# Nanobody substitutions against a Bacillaceae thioredoxin family protein

The target was a thioredoxin family protein from Bacillaceae.

Target sequence: MKQQLSYLILTSFLLTSGCWATEAVTNYPFENEEEQIITVLFSNNHTIQNESSFYDALLEFQQLYPDYDLPLTIVYEDERDIIQYFEITEFPTLLVIDGQTVELRIEGHHGKEDILNKLNSIVPQQM

Starting nanobody, numbered sequentially along the chain: QVQLQESGGGLVQAGGSLRLSCAASGGTISDYNFGWFRQAPGKEREFVAASIAAIDYTYYADSVRGRFTISRDNAKNTVYLEMNSLKPEDTAVYYCAALSASNPFSFRPSAFDFWGQGTQVTVSS

The predicted pose of the binder on its target:
Amino acid sequence: MKQQLSYLILTSFLLTSGCWATEAVTNYPFENEEEQIITVLFSNNHTIQNESSFYDALLEFQQLYPDYDLPLTIVYEDERDIIQYFEITEFPTLLVIDGQTVELRIEGHHGKEDILNKLNSIVPQQM
Amino acid sequence: QVQLQESGGGLVQAGGSLRLSCAASGGTISDYNFGWFRQAPGKEREFVAASIAAIDYTYYADSVRGRFTISRDNAKNTVYLEMNSLKPEDTAVYYCAALSASNPFSFRPSAFDFWGQGTQVTVSS
Repeated sequence: MKQQLSYLILTSFLLTSGCWATEAVTNYPFENEEEQIITVLFSNNHTIQNESSFYDALLEFQQLYPDYDLPLTIVYEDERDIIQYFEITEFPTLLVIDGQTVELRIEGHHGKEDILNKLNSIVPQQM
Repeated sequence: QVQLQESGGGLVQAGGSLRLSCAASGGTISDYNFGWFRQAPGKEREFVAASIAAIDYTYYADSVRGRFTISRDNAKNTVYLEMNSLKPEDTAVYYCAALSASNPFSFRPSAFDFWGQGTQVTVSS
């Protein structure tokens, strides 16, 4: 009885793979439009040393590309469903999302120039 | 809709200091992200400083970092720009701008929905 119940629970979990994560995986958590690019910073502390390089890089990127907007949304560590949806394992993490597709993922602490170089990689090339 | 009124501008000698005020009405400043922008004659409006409500954090253009400080006083419903070590190139009309904190933040003027009328800052050599 107890062993049979354990098998049913395990089998049900395996047969409905992603059931425990269905709402976290299948429900895109933001309300941006399909053609809109957004930037999301996942944060678990408020110290300038951990996150300032990301803000500095985004500011410099805007100055370099004044017609290319990357609006920033900040998600804190207590937003567990959003963190699970994007499989965030490090803080800080920066995502650039085009529509609902992650185009750029920068995980962990980085310097401003490294972040800026990665942001530059998503800019359409001039012909 | 929030309305913004700048004050505190004026004439100051190079190396001097000024504090600009942005008094808000029709809304509570804790619900908004704020930016200070400036525009010199014949130039585009440029970013100076920002205060992000959600993280209570501030960002500065490279040209003013270390000299300018943005801050909030919730009791007075007012945002400040404290400007120290002023230079002649800081001469401009300074604008306070607000964006609902529920909206994604951007450093661009076009991202901000609410603007003050501006206050003139003139730095003599």

All structures and effects on binding described here came from a prediction model, not from laboratory measurements.

## Variant 1

The starting nanobody served as the template, the design to be modified and compared against. Its substitutions were Y to W at position 57, in CDR2, and F to G at position 107, in CDR3. The template had no reliable placement on the target, so its contacts were unknown. Carrying this pair, the binder was predicted to bind worse than the template.

Placement stayed uncertain, and the pair was dropped. Losing an aromatic ring to glycine may have hurt, as may the bulkier tryptophan.

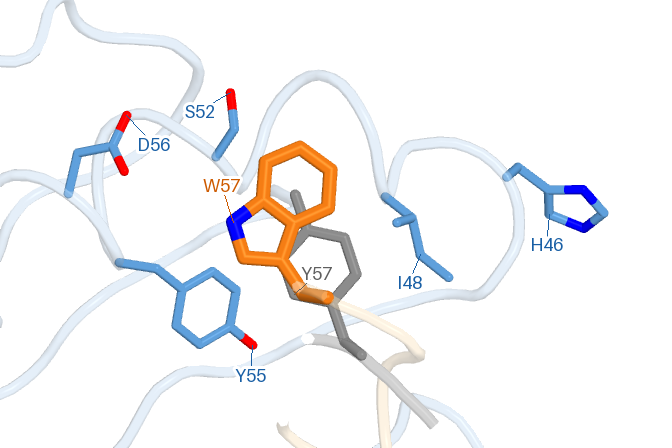
Binder Y to W at position 57, with the old side chain gray, the new one orange, and target residues including I48, Y55 and D56 blue. In every panel, a dashed line is a polar contact in that particular model; the text goes by what most predictions agree on, which may be fewer bonds.

## Variant 2

The binder received I to Y at position 55 in CDR2 and S to R at position 106 in CDR3, both sites without established contacts. Adding these substitutions was expected to leave binding about the same.

The larger side chains offered new polar groups but produced no well-defined interface. The template was retained.

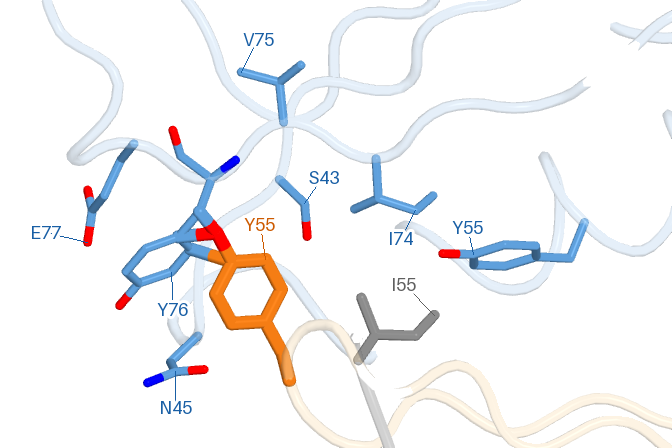
Binder I to Y at position 55, with target residues including Y55, I74 and Y76.

## Variant 3

Two binder aromatics with unknown partners became charged: Y to R at position 57 and F to D at position 107. Computationally, this variant bound unfavorably compared with the template.

It had no dependable placement and was set aside. If either site faced the target, burying a charge could have been costly.

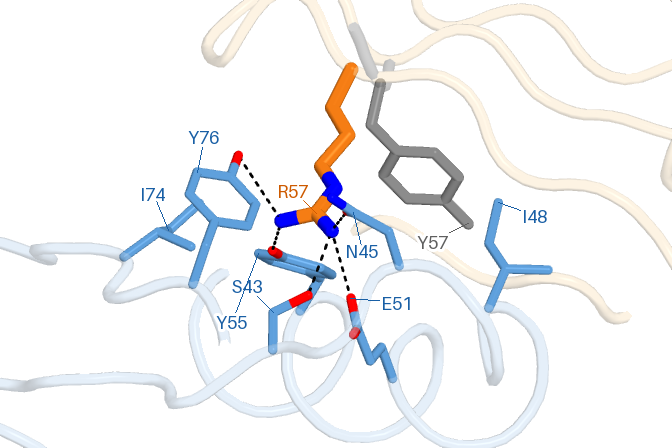
Binder Y to R at position 57, with target residues including I48, E51 and Y55.

## Variant 4

The binder substitutions were I to F at position 55 and F to L at position 105, in CDR3. Neither original residue had assignable contacts. Carrying both, the binder was modelled as binding much like the template.

This variant did adopt a credible pose. Its F55 lay against target I48, Y55, I74 and Y76, while its L105 touched target L72 and shared a backbone-to-backbone hydrogen bond with it. This suggested a surface suited to nonpolar side chains, but without a predicted gain the template stayed unchanged.

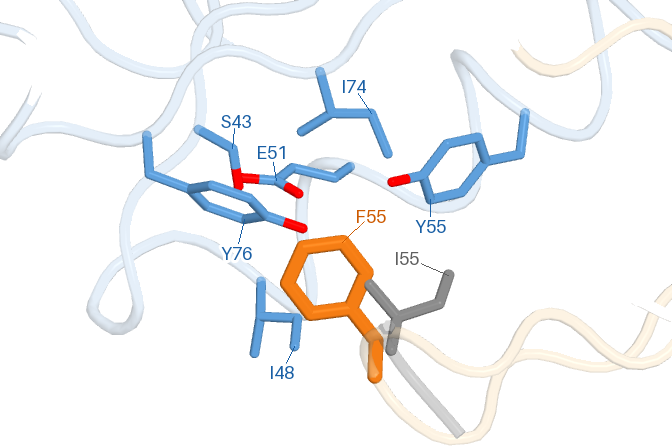
Binder I to F at position 55, with the old binder overlaid on the new pose, near target I48, Y55, I74 and Y76.

## Variant 5

Adjacent CDR3 residues, with unresolved contacts in the template, were changed: P to F at position 104 and F to D at position 105. Adding them was predicted to weaken binding.

No trustworthy pose emerged, and neither was kept. Removing proline may have loosened the loop, or aspartate may have suited a nonpolar site poorly.

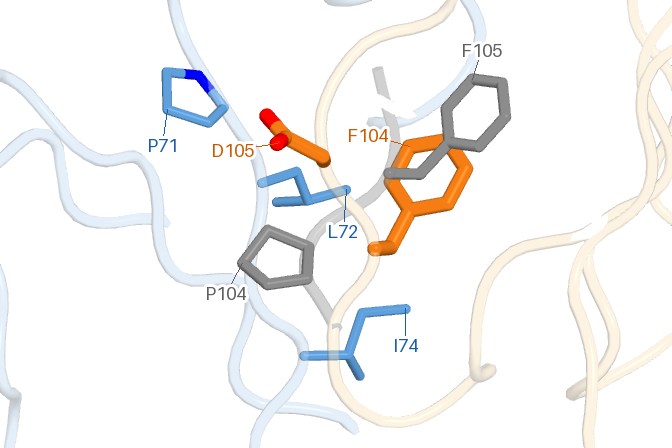
Binder P to F at position 104 and F to D at position 105, with the old binder overlaid on the new pose, beside target P71, L72 and I74.

## Variant 6

CDR2 received A to F at position 54 and Y to D at position 57, where the original partners were undetermined. In the computation, this binder compared unfavorably with the template.

The pair was discarded with its interface unresolved. Excess bulk at position 54 and charge at position 57 were both possible causes.

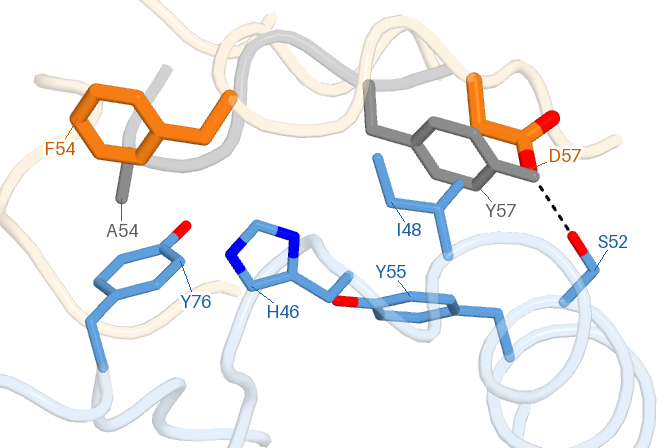
Binder Y to D at position 57 and A to F at position 54, near target I48, Y55 and Y76.

## Variant 7

The sole substitution was F to N at binder position 105, whose phenylalanine had no defined contacts. Carrying asparagine, the binder was predicted to bind less well than the template.

The variant could not be placed reliably and was not kept. Because the change stood alone, it suggested that this site preferred a large hydrophobic group to a small polar amide.

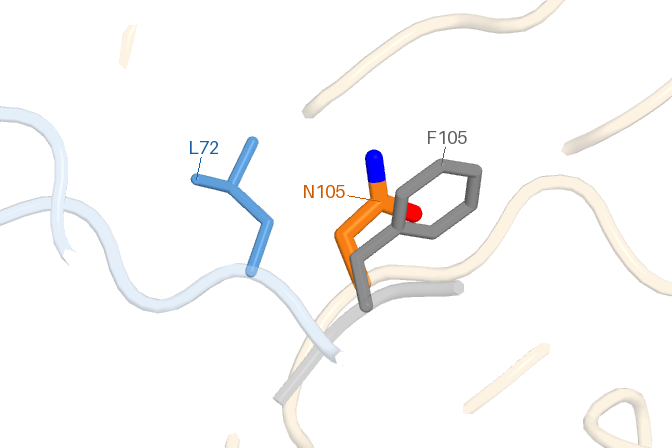
Binder F to N at position 105, beside target L72.

## Variant 8

CDR2 took I to R at position 55 and Y to Q at position 57, again without known starting contacts. Adding this pair was expected to make binding weaker.

The pose remained doubtful, and the template stood. Both substitutions made the loop more polar, perhaps removing useful hydrophobic surface.

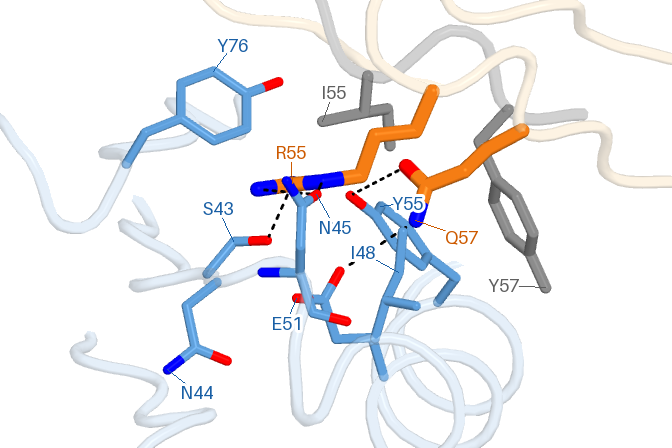
Binder I to R at position 55 and Y to Q at position 57, near target I48, E51, Y55 and Y76.

## Variant 9

The substitutions were Y to D at position 59 in CDR2 and P to M at position 104 in CDR3. What the old residues touched was uncertain. Computationally, the variant bound less favorably than the template.

No dependable contacts were available to explain this, and both changes were dropped. The loss of either tyrosine's ring or proline's rigidity could have mattered.

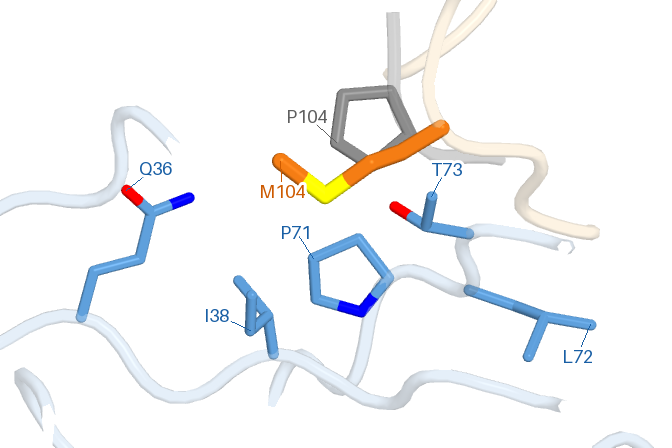
Binder P to M at position 104, with target residues including P71, L72 and T73.

## Variant 10

The binder took I to V at position 55 and F to H at position 107, neither with established partners. With these substitutions, it was predicted to bind worse than the template.

Its placement was unclear, and it was set aside. Valine is shorter than isoleucine and histidine more polar than phenylalanine, so either might have reduced nonpolar contact.

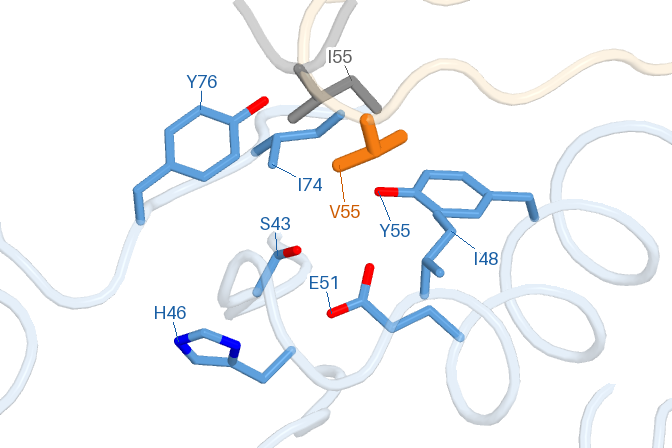
Binder I to V at position 55, near target I48, Y55, I74 and Y76.

## Variant 11

Here the binder carried I to W at position 55 and S to N at position 106, replacing residues of unknown contact. Adding the two made modelled binding weaker.

Neither was retained, and the unresolved interface gave no explanation. Variants with phenylalanine or tyrosine at binder position 55 had matched the template, so an aromatic ring there was not necessarily the problem.

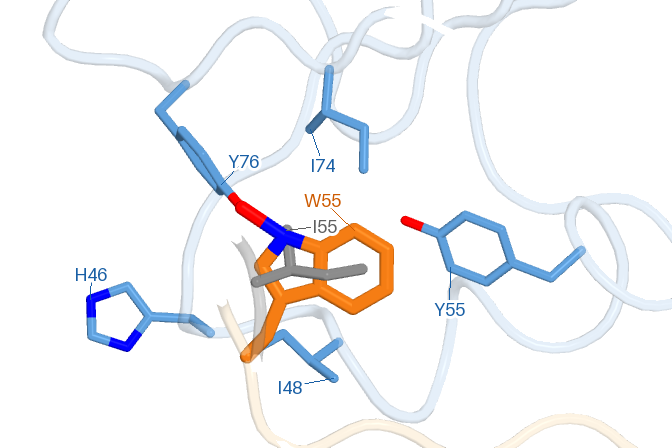
Binder I to W at position 55, with target H46, I48, Y55, I74 and Y76.

## Variant 12

The binder substitutions were Y to Q at position 57 and R to H at position 108, in CDR3. Their starting contacts were undefined. By computation, this variant bound unfavorably relative to the template.

It also lacked a convincing pose and was dropped. Every replacement of binder Y57 had accompanied a predicted loss, hinting that tyrosine was useful, although none was tested alone.

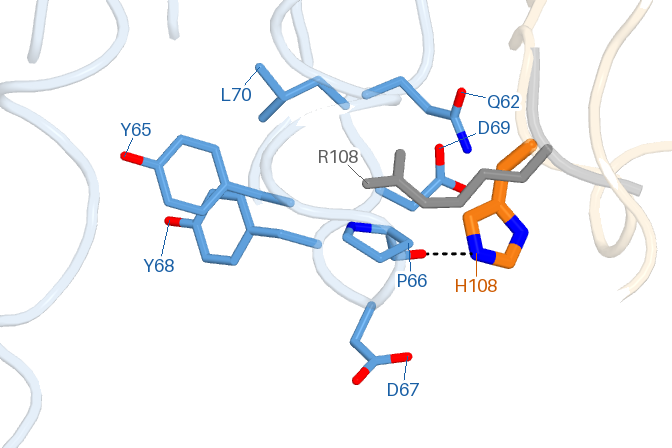
Binder R to H at position 108, near target Q62, P66, D67 and D69.

## Variant 13

CDR2 received A to V at position 54, where alanine had no assignable partner. Carrying valine, the binder was predicted to bind far better than the template.

The complex was now well defined, with binder V54 resting against target I74. A small branched side chain probably met that hydrophobic surface better than alanine could. Phenylalanine in variant 6 may have been too large, though its companion substitution obscured the comparison. This variant became the template.

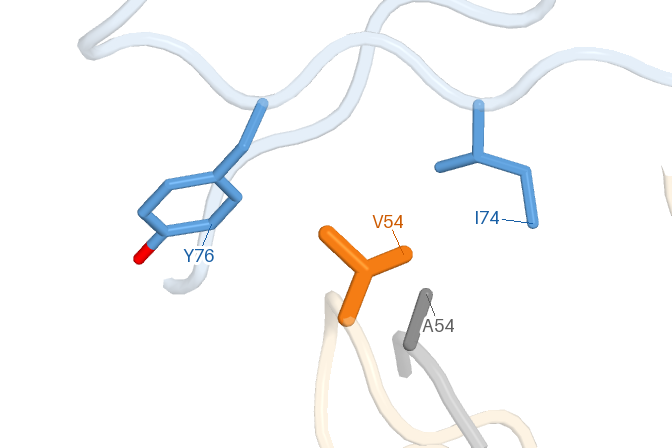
Binder A to V at position 54, beside target I74 and Y76.

## Variant 14

The new template received T to S at position 28 in CDR1 and A to V at position 53 in CDR2. Neither old residue consistently touched the target. Adding them was predicted to tighten binding.

The new residues made no persistent contact either, so direct interactions did not explain the gain. One or both may have influenced loop shape. Both were carried forward.

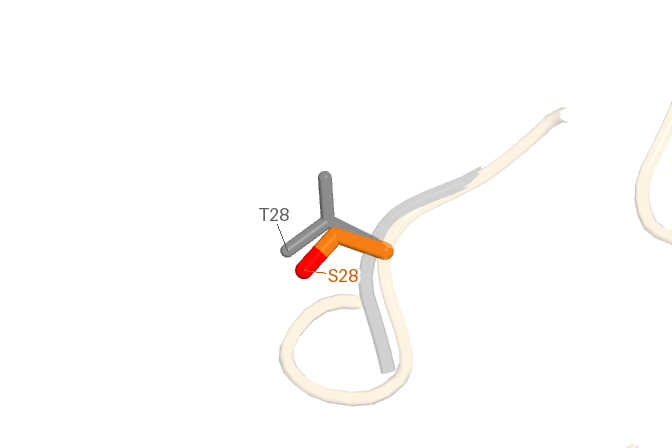
Binder T to S at position 28, with no target residue near enough to draw.

## Variant 15

The binder substitutions were Y to A at position 59 and R to Y at position 108. Its Y59 had lain against target Y55 and D56, hydrogen bonding to the side chain and backbone of D56. Its R108 had contacted target Q62 and D69 and hydrogen bonded to the backbone of P66 and Y68. Computationally, the variant bound far less favorably than the template.

Binder A59 only grazed target L59. Binder Y108 met target Q62, P66 and D69 and hydrogen bonded to the backbone of Y65 and P66. Elsewhere, binder I52 and V54 lost contact with target I74, and binder Y57 with target I48. Binder I55 gained contact with target Y55, and binder Y57 and S106 gained hydrogen bonds to target D56 and D69, respectively.

Removing the tyrosine at position 59 plausibly cost an anchor and shifted CDR2, but the change at position 108 could have contributed. Neither was kept.

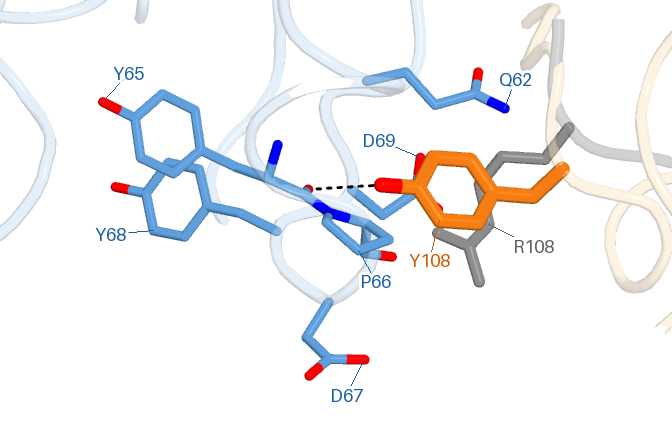
Binder R to Y at position 108, with target residues including Q62, Y65, P66 and D69.

## Variant 16

CDR3 took N to E at position 103 and F to W at position 112, both sites without sustained target contact. Adding this pair was expected to make binding tighter.

Neither E103 nor W112 engaged the target consistently, leaving the gain unexplained by contacts. An effect on CDR3 conformation was possible, but could not be assigned to either residue. Both entered the template.

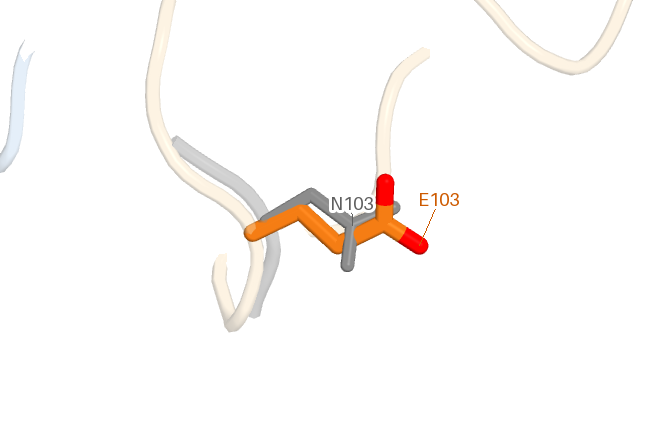
Binder N to E at position 103, with no target residue within drawing range.

## Variant 17

The substitution was S to K at binder position 106, where serine had only brushed target D69. Carrying lysine, the binder was predicted to bind far worse than the template.

Binder K106 nevertheless formed a salt bridge with target D69 and leaned against target P71, so the contacts did not account for the loss. Exposed salt bridges often contribute little, and the longer side chain may have disturbed this template's fit. Arginine had seemed tolerated in variant 2, but with another substitution and an undefined pose. Serine was retained.

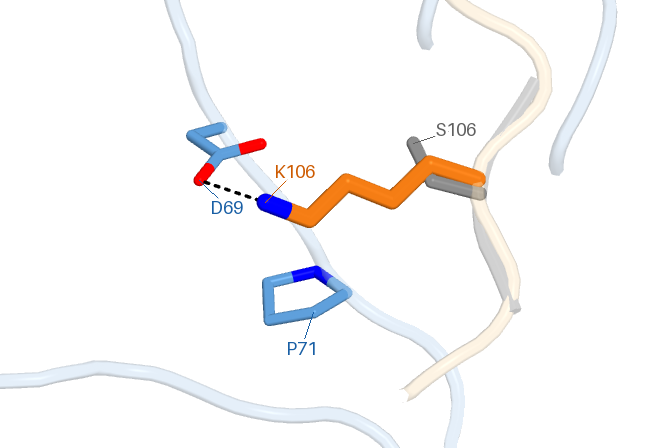
Binder S to K at position 106, beside target D69 and P71.

## Variant 18

CDR3 received F to M at position 105 and F to V at position 107. Binder F105 had touched target L72, with a hydrogen bond joining their backbones, and binder F107 had nestled against target Y55, L58 and L59. Computationally, the variant bound much less favorably than the template.

It could no longer be placed reliably and was discarded. Both replacements were hydrophobic, suggesting that aromatic size or shape mattered at one or both sites.

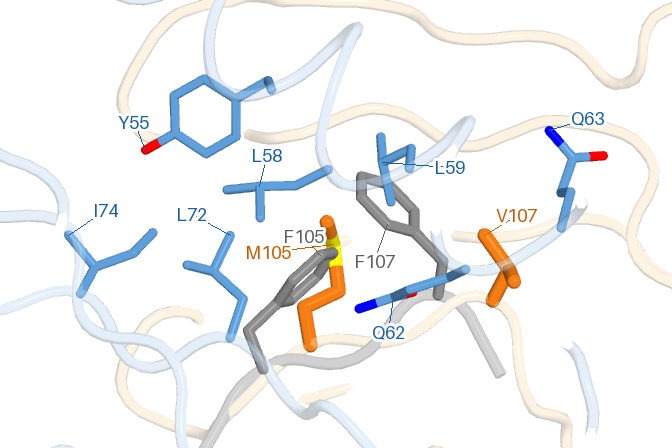
Binder F to V at position 107 and F to M at position 105, near target Y55, L58, L59 and L72.

## What the predictions favored

Variant 16 was the best design overall, predicted to bind far better than the starting nanobody. It combined T to S at position 28, A to V at positions 53 and 54, N to E at position 103 and F to W at position 112.

Final sequence: QVQLQESGGGLVQAGGSLRLSCAASGGSISDYNFGWFRQAPGKEREFVAASIVVIDYTYYADSVRGRFTISRDNAKNTVYLEMNSLKPEDTAVYYCAALSASEPFSFRPSAWDFWGQGTQVTVSS

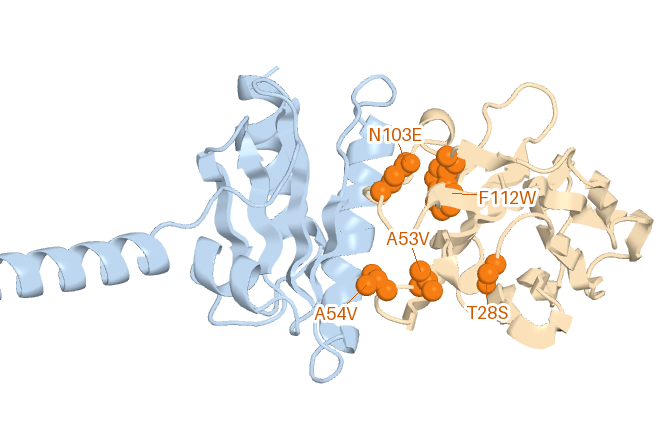
The whole final complex, with the target pale blue, the binder pale orange and side chains differing from the start as orange spheres.

In the confidently modelled final interface, CDR2 covered a hydrophobic patch formed by target I48, Y55, I74 and Y76. The predictions favored branched nonpolar residues there, binder I52, V54 and I55, alongside aromatic Y57. Valine at position 54 was the only gain traced to a single substitution.

In CDR3, the predictions favored phenylalanine at position 107 against the helix bearing target Y55, L58 and L59. They also favored a sizeable hydrophobic residue at position 105, whose backbone paired with the target strand at L72. Binder P104 met target P71, and framework F47 met target L59.

Polar contacts completed the site. Binder Y59 hydrogen bonded to target D56, which also formed a salt bridge with framework R65. Binder R108 lay along target Q62, D67 and D69 and hydrogen bonded to the backbone of P66.

The predictions argued against polar replacements at binder positions 57 and 105, shrinking the aromatics at 59 and 107, replacing P104 or R108, and lysine at 106. Only asparagine at 105 and lysine at 106 were shown to be unfavorable alone. Overall, they favored closely fitted nonpolar and aromatic side chains at the core, with tyrosine and arginine meeting the target's acidic groups and backbone.